Computed binding of nanobody variants to a CopG-like ribbon-helix-helix protein

The site studied here poses a mixed chemical problem. Nonpolar side chains lie among acidic and basic ones, so a binder has to cover greasy surface while answering charges of both signs. The target is a CopG-like ribbon-helix-helix domain-containing protein from Cyanobacteriota, and the binder is a nanobody, a single antibody domain that makes contact mainly through three loops, CDR1 to CDR3. Every structure and every outcome below was computed, and none was measured.

Target sequence: MIKTATRENQVKLTVSVPPSLHVLLRSWALCEGRELTSVVLQCVELSIRQLKSNGSIPSAAIRNYETACDERLAIGGL

Starting nanobody: QVQLQESGGGLVQAGGSLRLSCAASEHTFIIIAEGWFRQAPGKEREFVAAISSSGRVTYYADSVKGRFTISRDNAKRTQYLQMSSLKPEDTAVYYCAAKSIFASRRGSEDGLYWGQGTQVTVSS

Predicted starting complex, target first:
Amino acid sequence: MIKTATRENQVKLTVSVPPSLHVLLRSWALCEGRELTSVVLQCVELSIRQLKSNGSIPSAAIRNYETACDERLAIGGL
Amino acid sequence: QVQLQESGGGLVQAGGSLRLSCAASEHTFIIIAEGWFRQAPGKEREFVAAISSSGRVTYYADSVKGRFTISRDNAKRTQYLQMSSLKPEDTAVYYCAAKSIFASRRGSEDGLYWGQGTQVTVSS
């Protein structure tokens, strides 16, 4: 077996969405044979990438994110 | 989608040096850390080195500590592995890797993406 990096711990984020948006996301997931969470995270990832490239994310949030990444590597490796 | 391309591998005599490069196709913001693994024939792929997305934290396997240095050039979205005092035991295919904060539909386990590998051969 090939050893790889340690599995990353996850935290739960709970949000309320309009019922019609929930229908859209669930239907999308079903049509593609995917979990609802997978579809939602895809949307979040694409949006964050765009906002970062546009400079729309406050510098303080970026710095806090980088600090968290530094801490994670220091204690857990990849 | 993150795509990784290694370069810089080759043949070198024991005691020599090589510098491997790994270019990423996407902004490093979504990447927690980048690093290198290696796999020698008949052995499991093993961790070599990693660097955080900020570049401030580095981490090395004991077998390479003091001989290898990992670094980043944020402007070029490229990370480097400077290998010095190379030994025949360092002979392997070296893979660059990146750890994303996002789970992906691309099939990468735990958000870890891989390059295709570059051969490093150290002759005695």

Residues are numbered sequentially along each chain, not by an antibody scheme. The site is mostly helical, with L41, E45, I48, R49 and K52 on one side, Y65, E66, C69, D70 and L73 on another, and loop residues K3, Q10 and L78 at its edges. In the starting model, CDR2 residue R56 formed salt bridges with target E66 and D70, while S52 and S54 hydrogen-bonded to D70. CDR1 residue E26 paired with target R49, and CDR3 residue F102 lay against V44, E45 and I48. This design was the first baseline. Each variant was compared with the baseline of its moment and replaced it only if predicted to be better.

1. The first variant combined I31T in CDR1, S53Y in CDR2 and I101L in CDR3. It is expected to be a stronger binder than the baseline, and it became the new one. S53 had touched target C69 only marginally, whereas Y53 hydrogen-bonded to K52 and lay against K52, Y65, E66 and C69. At position 31 the binder's backbone gained a hydrogen bond to Y65, and L101 kept the contact I101 had made with Y65. The larger, aromatic Y53 probably helped by covering more of the surface, though the three substitutions were not separated.

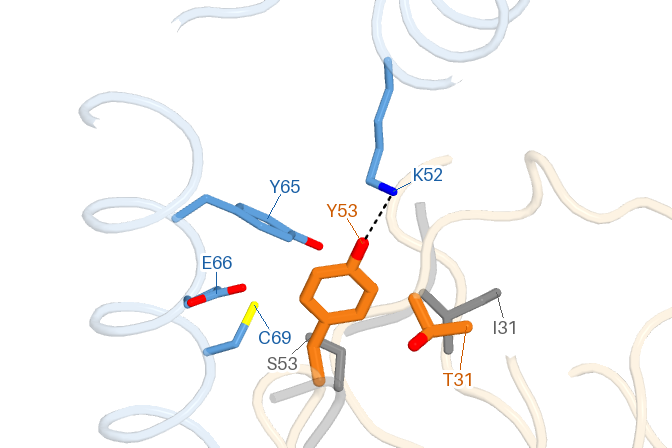
Close-up of S53Y and I31T, with the old side chains in gray, the new ones in orange and target residues K52, Y65, E66 and C69 in blue. Each close-up shows one of several predicted models, with close polar atoms joined by dashes; the discussion ignores those that don't recur across predictions.

2. Two CDR3 substitutions came next, F102M and E109D. Predicted binding is weaker, so the baseline stayed. F102 had rested against target V44, E45 and I48; M102 touched L41 and E45 instead. Position 109 had no steady target contact before or after. In CDR1, T28 and I30 both lost contact with R49. The loss of aromatic surface at 102 may have contributed, but the contacts do not settle the matter.

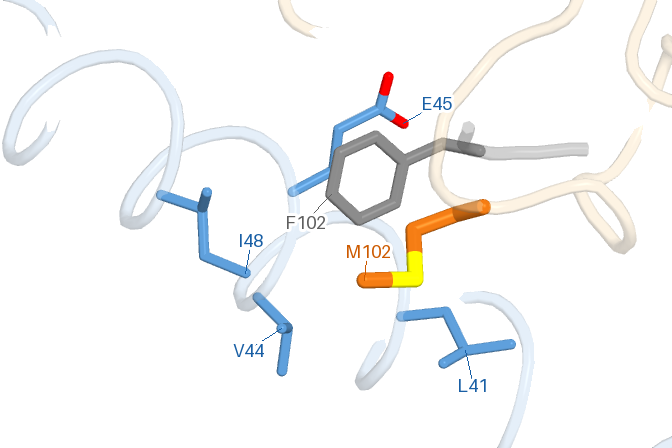
Close-up of F102M beside target residues L41, V44, E45 and I48.

3. F102K/D110W again altered CDR3. This variant underperforms the baseline in silico and was not carried forward. K102 had no steady target contact in place of F102's three, and W110 gave up D110's salt bridge with target R7 for contact with E8. The whole pose shifted, costing I30 its contacts with R49 and K52, and K99 its hydrogen bond to the backbone of T6. Exchanging an acid for a neutral ring plausibly wasted the positive charge of R7.

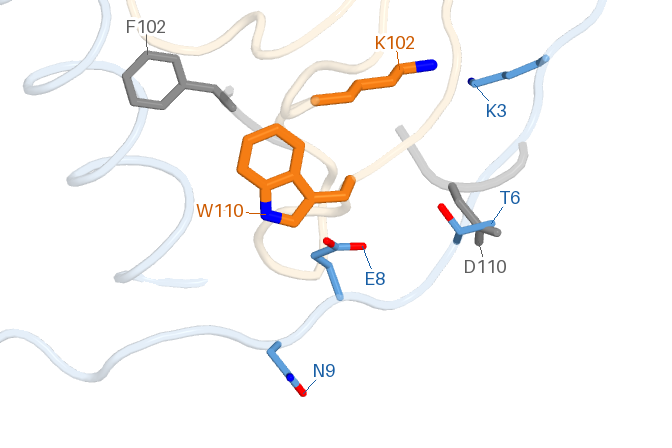
Close-up of D110W and F102K near target residues K3, T6, E8 and N9, with the old binder laid onto the new pose.

4. V57T in CDR2 was paired with L112F in CDR3. The predicted effect is neutral, and the baseline was retained. T57 kept V57's contacts with target D70, L73 and A74 and added a hydrogen bond to D70. F112 touched L78 only marginally, where L112 had rested against A5 and L78. Contacts from I30 to R49, F37 to L78 and S52 to L73 also disappeared, so the gain at 57 may have been offset by losses elsewhere.

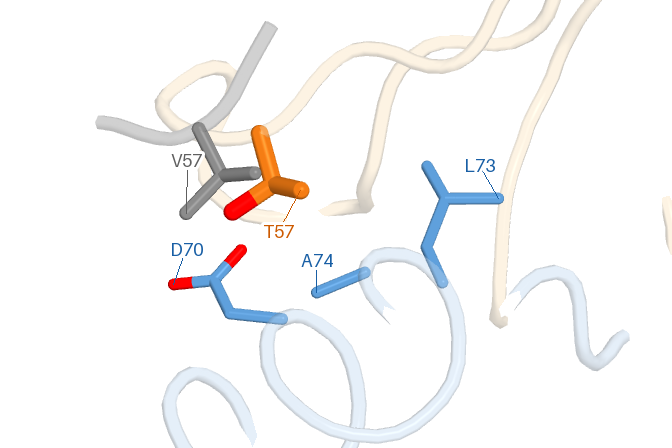
Close-up of V57T beside target residues D70, L73 and A74.

5. The next variant joined I32Q in CDR1 to F102L in CDR3. It outperforms the baseline in silico and took its place. Q32 kept contact with target C69 but lost R72, while L102 exchanged V44 and I48 for L41, still touching E45. As the pose shifted, I30 reached I48 and L101 reached E45, although K99 lost its hydrogen bond to T6. L102 touched the same residues as the unsuccessful M102, so those contacts alone cannot explain the improvement, and the share owed to Q32 is unknown.

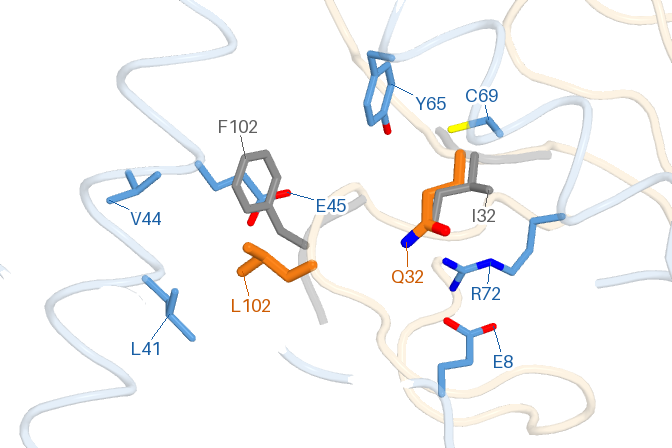
Close-up of F102L and I32Q, with target residues including L41, V44, E45, I48, C69 and R72 where drawn nearby.

6. I51Y/R56K changed two CDR2 positions. The variant is expected to be a weaker binder, leaving the baseline unchanged. R56 had held salt bridges with target E66 and D70; K56 touched D70 only marginally. Position 51 stayed at the fringe of L73 with either residue. The pose moved, and S104 lost its hydrogen bond to Q10. Lysine keeps the positive charge, but it appears unable to replace arginine's pairing here.

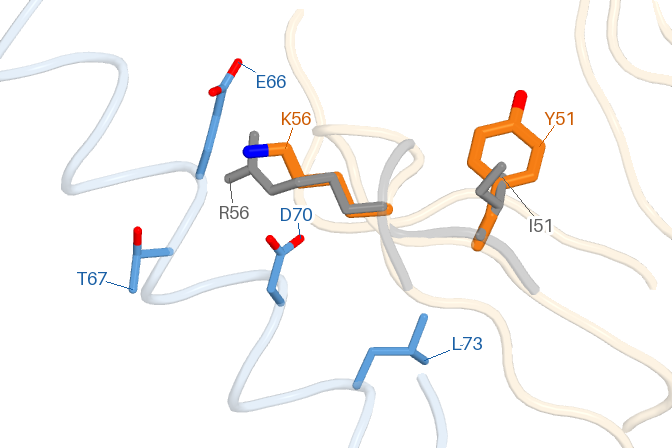
Close-up of R56K and I51Y beside target residues E66, T67, D70 and L73.

7. R56N/V57P also fell in CDR2. Predicted binding is far weaker, and the baseline stood. The model gave no reliable placement for the variant, so its new contacts cannot be read. What was at stake was R56's pair of salt bridges with target E66 and D70, and V57's contacts with D70, L73 and A74. Neutral asparagine cannot form those salt bridges, a likely part of the loss, though proline's rigidity may also have mattered.

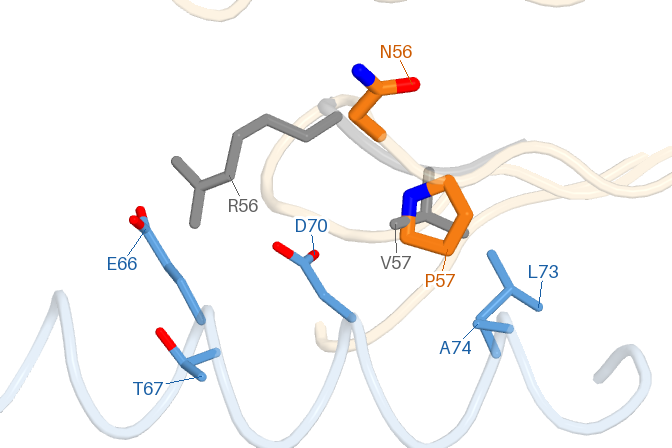
Close-up of V57P and R56N near target residues E66, T67, D70, L73 and A74, with the variant laid onto the baseline pose.

8. A33V in CDR1 was tried with R106Y in CDR3. The two designs are predicted to bind about equally well, so the baseline was kept. V33 made firmer contact with target L73 than A33 had, and Y106 settled against S38 where R106 had only brushed several residues. In the shifted pose, however, A50 lost L73, Y59 lost G76, and S104 lost its hydrogen bond to Q10. These gains and losses may roughly cancel.

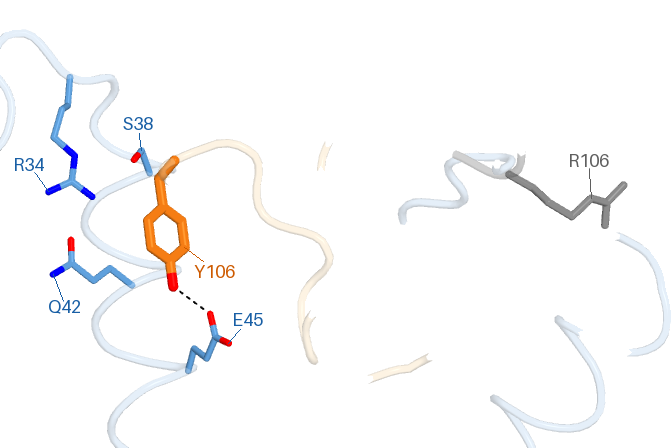
Close-up of R106Y near target residues R34, S38, Q42 and E45, with the old binder laid onto the new pose.

9. Y53N in CDR2 accompanied L101G in CDR3. The predicted effect is negative, and neither substitution was adopted. Y53 had hydrogen-bonded to target K52 and covered K52 and Y65; N53 touched only C69. L101 had lain against E45, I48 and Y65, but G101 made only slight contact with Y65. L102 also lost L41 as the pose shifted. Two side chains shrank at once, which probably exposed nonpolar surface.

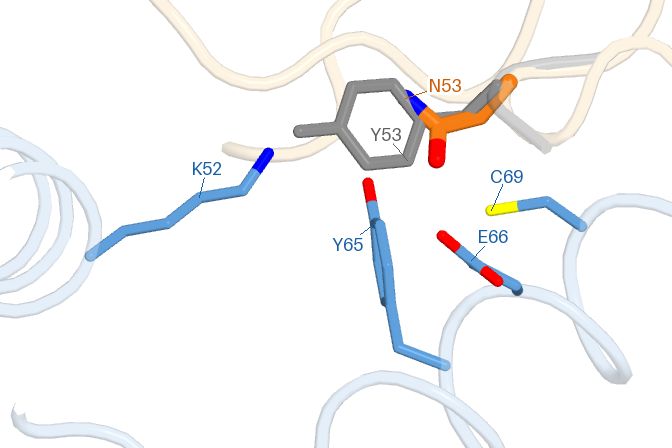
Close-up of Y53N beside target residues K52, Y65, E66 and C69.

10. Y59D in CDR2 was combined with S104G in CDR3. This variant is expected to be a stronger binder and became the baseline. Y59 had rested on target L73, G76 and G77; D59 gave up those contacts and formed a salt bridge with K3. G104 lost S104's hydrogen bond to Q10, while neighboring R105 gained contact with L41. The pairing of opposite charges at 59 is a plausible source of the gain, although S104G was not tested alone.

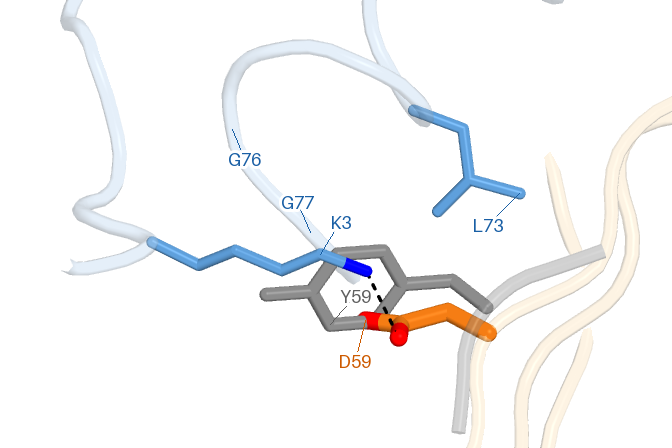
Close-up of Y59D beside target residues K3, L73, G76 and G77.

11. D59Y restored the earlier CDR2 residue, together with R106K in CDR3. Predicted binding is weaker than the baseline's, so D59 was retained. Y59 regained target L73, G76 and G77 but lost the salt bridge with K3. Position 106 stayed at the margin of Q10 throughout, and T28 lost its hydrogen bond to R49. The result fits a useful charge pair at 59, with R106K a small uncertainty.

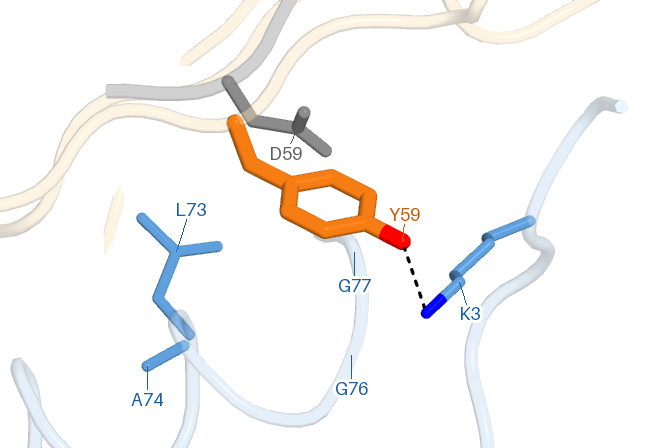
Close-up of D59Y beside target residues K3, L73, A74, G76 and G77.

12. S54Y/R56E placed two new side chains in CDR2. The variant falls far below the baseline in silico and was dropped. No dependable placement emerged for it. In the baseline, S54 touched target E66 and hydrogen-bonded to D70, while R56 formed salt bridges with both acids. Glutamate at 56 would set negative charge against negative charge, a likely cause of trouble, though the bulk of Y54 could also have contributed.

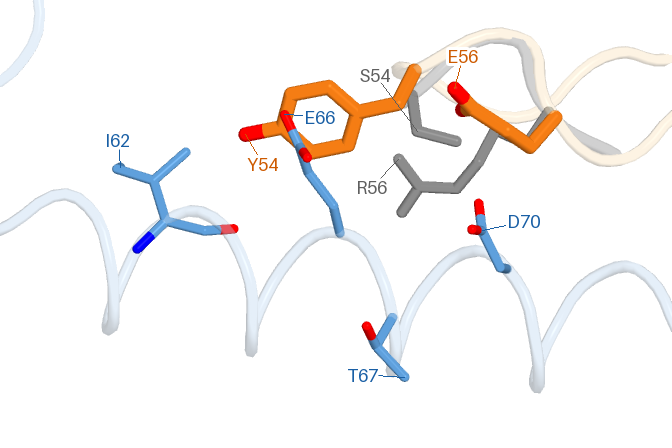
Close-up of R56E and S54Y near target residues I62, E66, T67 and D70, with the variant laid onto the baseline pose.

13. Q32V in CDR1 came with R106S and G107P in CDR3. It is expected to be a weaker binder, and the baseline held. V32 still touched target C69, R106S removed only a marginal contact with Q10, and position 107 had no steady contact either way. Y53 gained C69 and L112 gained L78, but I30 lost I48, F47 lost L78 and L101 lost E45. The edited positions do not explain the result; these scattered losses may.

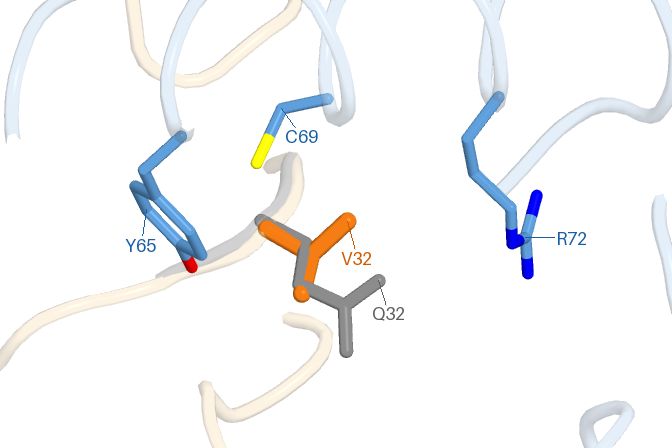
Close-up of Q32V beside target residues Y65, C69 and R72.

14. A33V returned in CDR1, this time with Y53I in CDR2. The predicted effect is negative, so both changes were set aside. V33 did gain contact with target L73 and L78. I53, however, touched E66 and C69 in place of Y53's hydrogen bond to K52 and its contacts with K52 and Y65, and R56 lost its salt bridge with E66. Isoleucine has no polar group with which to replace that hydrogen bond, a probable weakness.

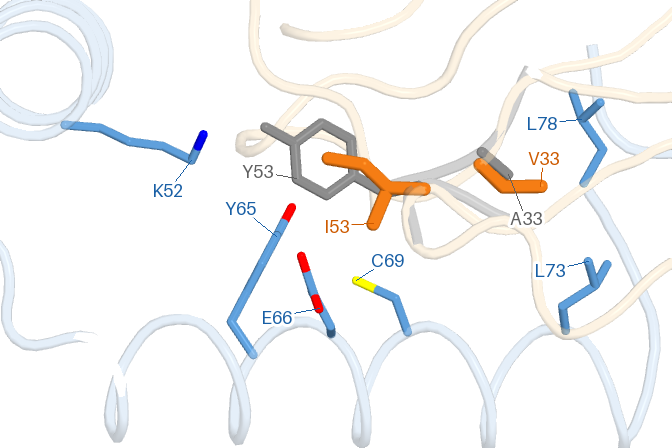
Close-up of Y53I and A33V beside target residues K52, Y65, E66, C69, L73 and L78.

15. E34L in CDR1 was joined by G107L in CDR3. Predicted binding is far weaker, and the baseline remained. Locally almost nothing changed: position 34 stayed at the edge of target L78, and position 107 made no steady contact. The pose nevertheless shifted, and CDR1 lost much of its hold on R49, including E26's salt bridge, T28's hydrogen bond and I30's contact. Why these substitutions had that effect is not evident from the contacts.

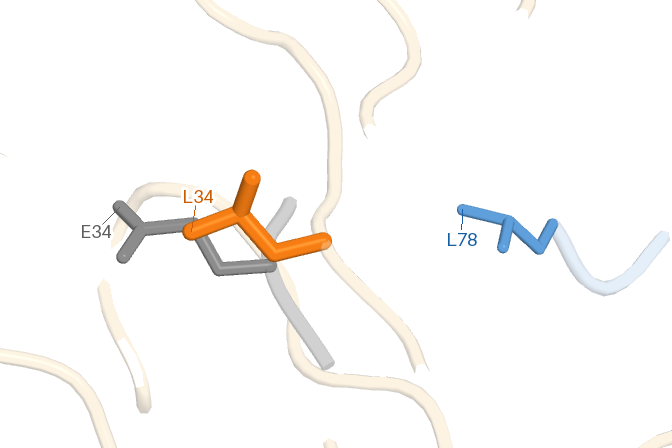
Close-up of E34L beside target residue L78.

16. Q32G in CDR1 was paired with S100D in CDR3. The variant underperforms in silico and did not displace the baseline. G32 touched target Y65 and C69 only slightly, where Q32 had rested on C69, and D100 lost S100's faint contact with E45. E26 and F29 gained contacts in the shifted pose, but T28 lost its hydrogen bond to R49, and I30 lost R49 and K52. Glycine, lacking a side chain, probably left position 32 underfilled.

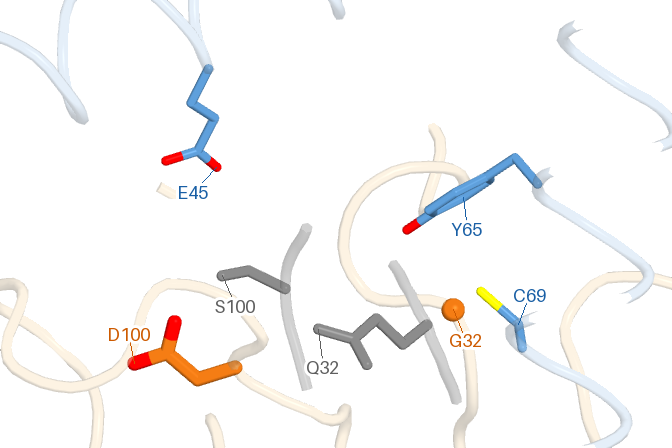
Close-up of Q32G and S100D beside target residues E45, Y65 and C69.

17. I30Y in CDR1 was introduced with S52M in CDR2. This pair is expected to bind far more weakly, and the baseline was unchanged. The model could not place the variant with confidence. Before the change, I30 lay against target I48, R49, K52 and Y65, while S52 touched L73 and hydrogen-bonded to D70. Methionine cannot supply serine's hydroxyl for that bond, a plausible part of the loss, but the two substitutions cannot be told apart.

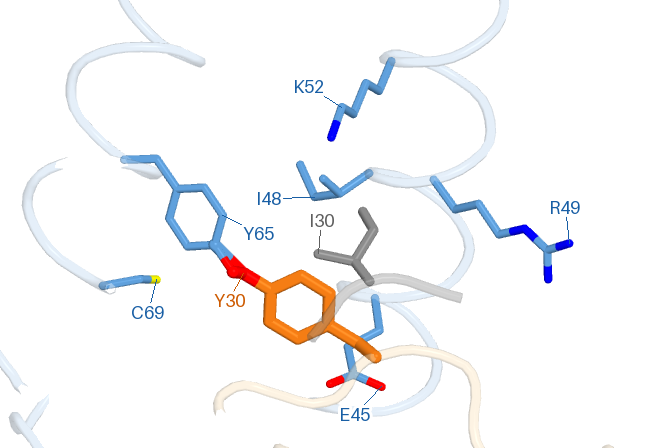
Close-up of I30Y beside target residues E45, I48, R49, K52, Y65 and C69.

18. Y53P, S54N and D59V all changed CDR2. Predicted binding is weaker, and none was carried forward. P53 touched target C69 but lost Y53's hydrogen bond to K52 and its contacts with K52 and Y65. N54 preserved S54's contact with E66 and hydrogen bond to D70. V59 exchanged the salt bridge with K3 for contact with L73, and R56 lost its salt bridge with E66. Fewer polar and charged pairings probably account for the decline.

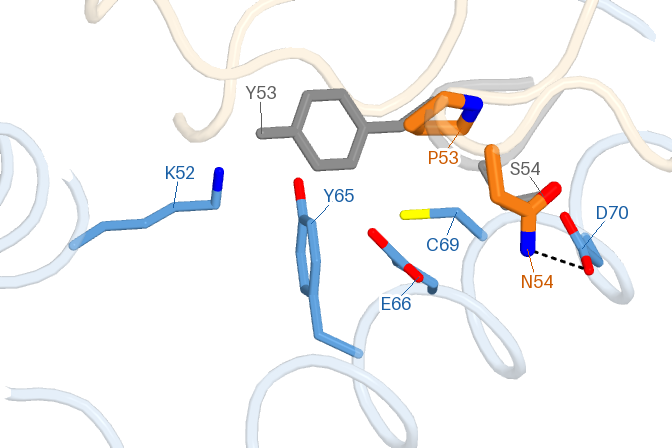
Close-up of Y53P and S54N beside target residues K52, Y65, E66, C69 and D70.

19. D59R in CDR2 was tested with S100Y in CDR3. The predicted effect is negative, and the baseline kept D59. R59 reached target L73 and G76 and hydrogen-bonded to the backbone of A74, but the salt bridge with K3 was gone. Y100 lost S100's slight contact with E45; F47 also lost L78, and L101 lost E45. Arginine carries the same charge as K3, so it cannot replace aspartate's pairing there.

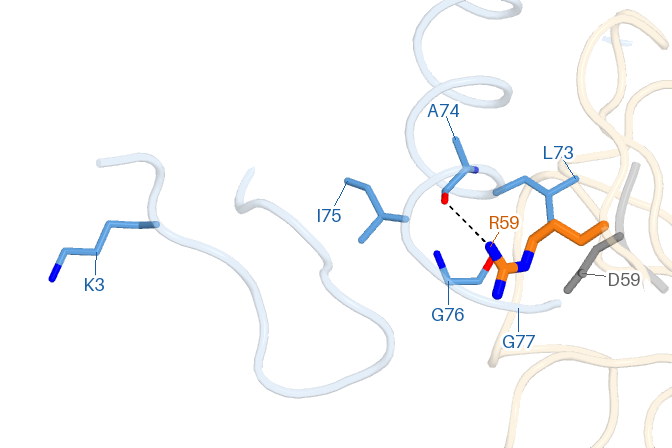
Close-up of D59R beside target residues K3, L73, A74, I75, G76 and G77.

The best design overall was the one formed by Y59D/S104G in variant 10. Relative to the start it carries I31T, I32Q, S53Y, Y59D, I101L, F102L and S104G. It is predicted to bind far more strongly than the starting nanobody, with only moderate confidence in the modelled interface.

Final nanobody: QVQLQESGGGLVQAGGSLRLSCAASEHTFITQAEGWFRQAPGKEREFVAAISYSGRVTDYADSVKGRFTISRDNAKRTQYLQMSSLKPEDTAVYYCAAKSLLAGRRGSEDGLYWGQGTQVTVSS

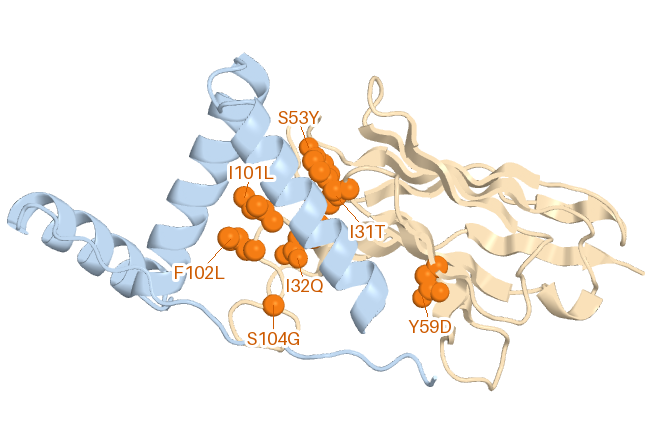
The whole final complex, with the target in pale blue, the binder in pale orange and the side chains that differ from the start shown as orange spheres.

What the predictions favor is a binder whose CDR2 answers the target's charges while CDR1 and CDR3 cover its nonpolar surface. Position 56 calls for arginine facing E66 and D70: lysine, asparagine and glutamate all fared worse, each alongside another change. Small polar residues suit positions 52 and 54 near D70. Asparagine at 54 kept the contacts, whereas the variants with methionine at 52 or tyrosine at 54 were predicted to be far weaker.

Position 53 favors tyrosine, which combines a ring with a hydrogen bond to K52; asparagine, isoleucine and proline all lost that bond. Position 59 favors aspartate opposite K3, since tyrosine, valine and arginine all gave up the salt bridge. Position 57 tolerated valine or threonine, while proline appeared only in a far weaker pair.

For the nonpolar surface, the predictions favor isoleucine at 30 and leucine at 101 and 102, near I48, Y65 and L41. Lysine at 102 and glycine at 101 lost contact, while methionine at 102 remains a puzzle. Glutamine at 32 belongs to the best design, but its own contribution was never isolated. The main things to avoid are negative charge facing E66 and D70, loss of the acid facing K3, and changes that loosen CDR1 from R49. Because nearly every substitution was tested in company, these preferences are best treated as hypotheses for single-substitution tests.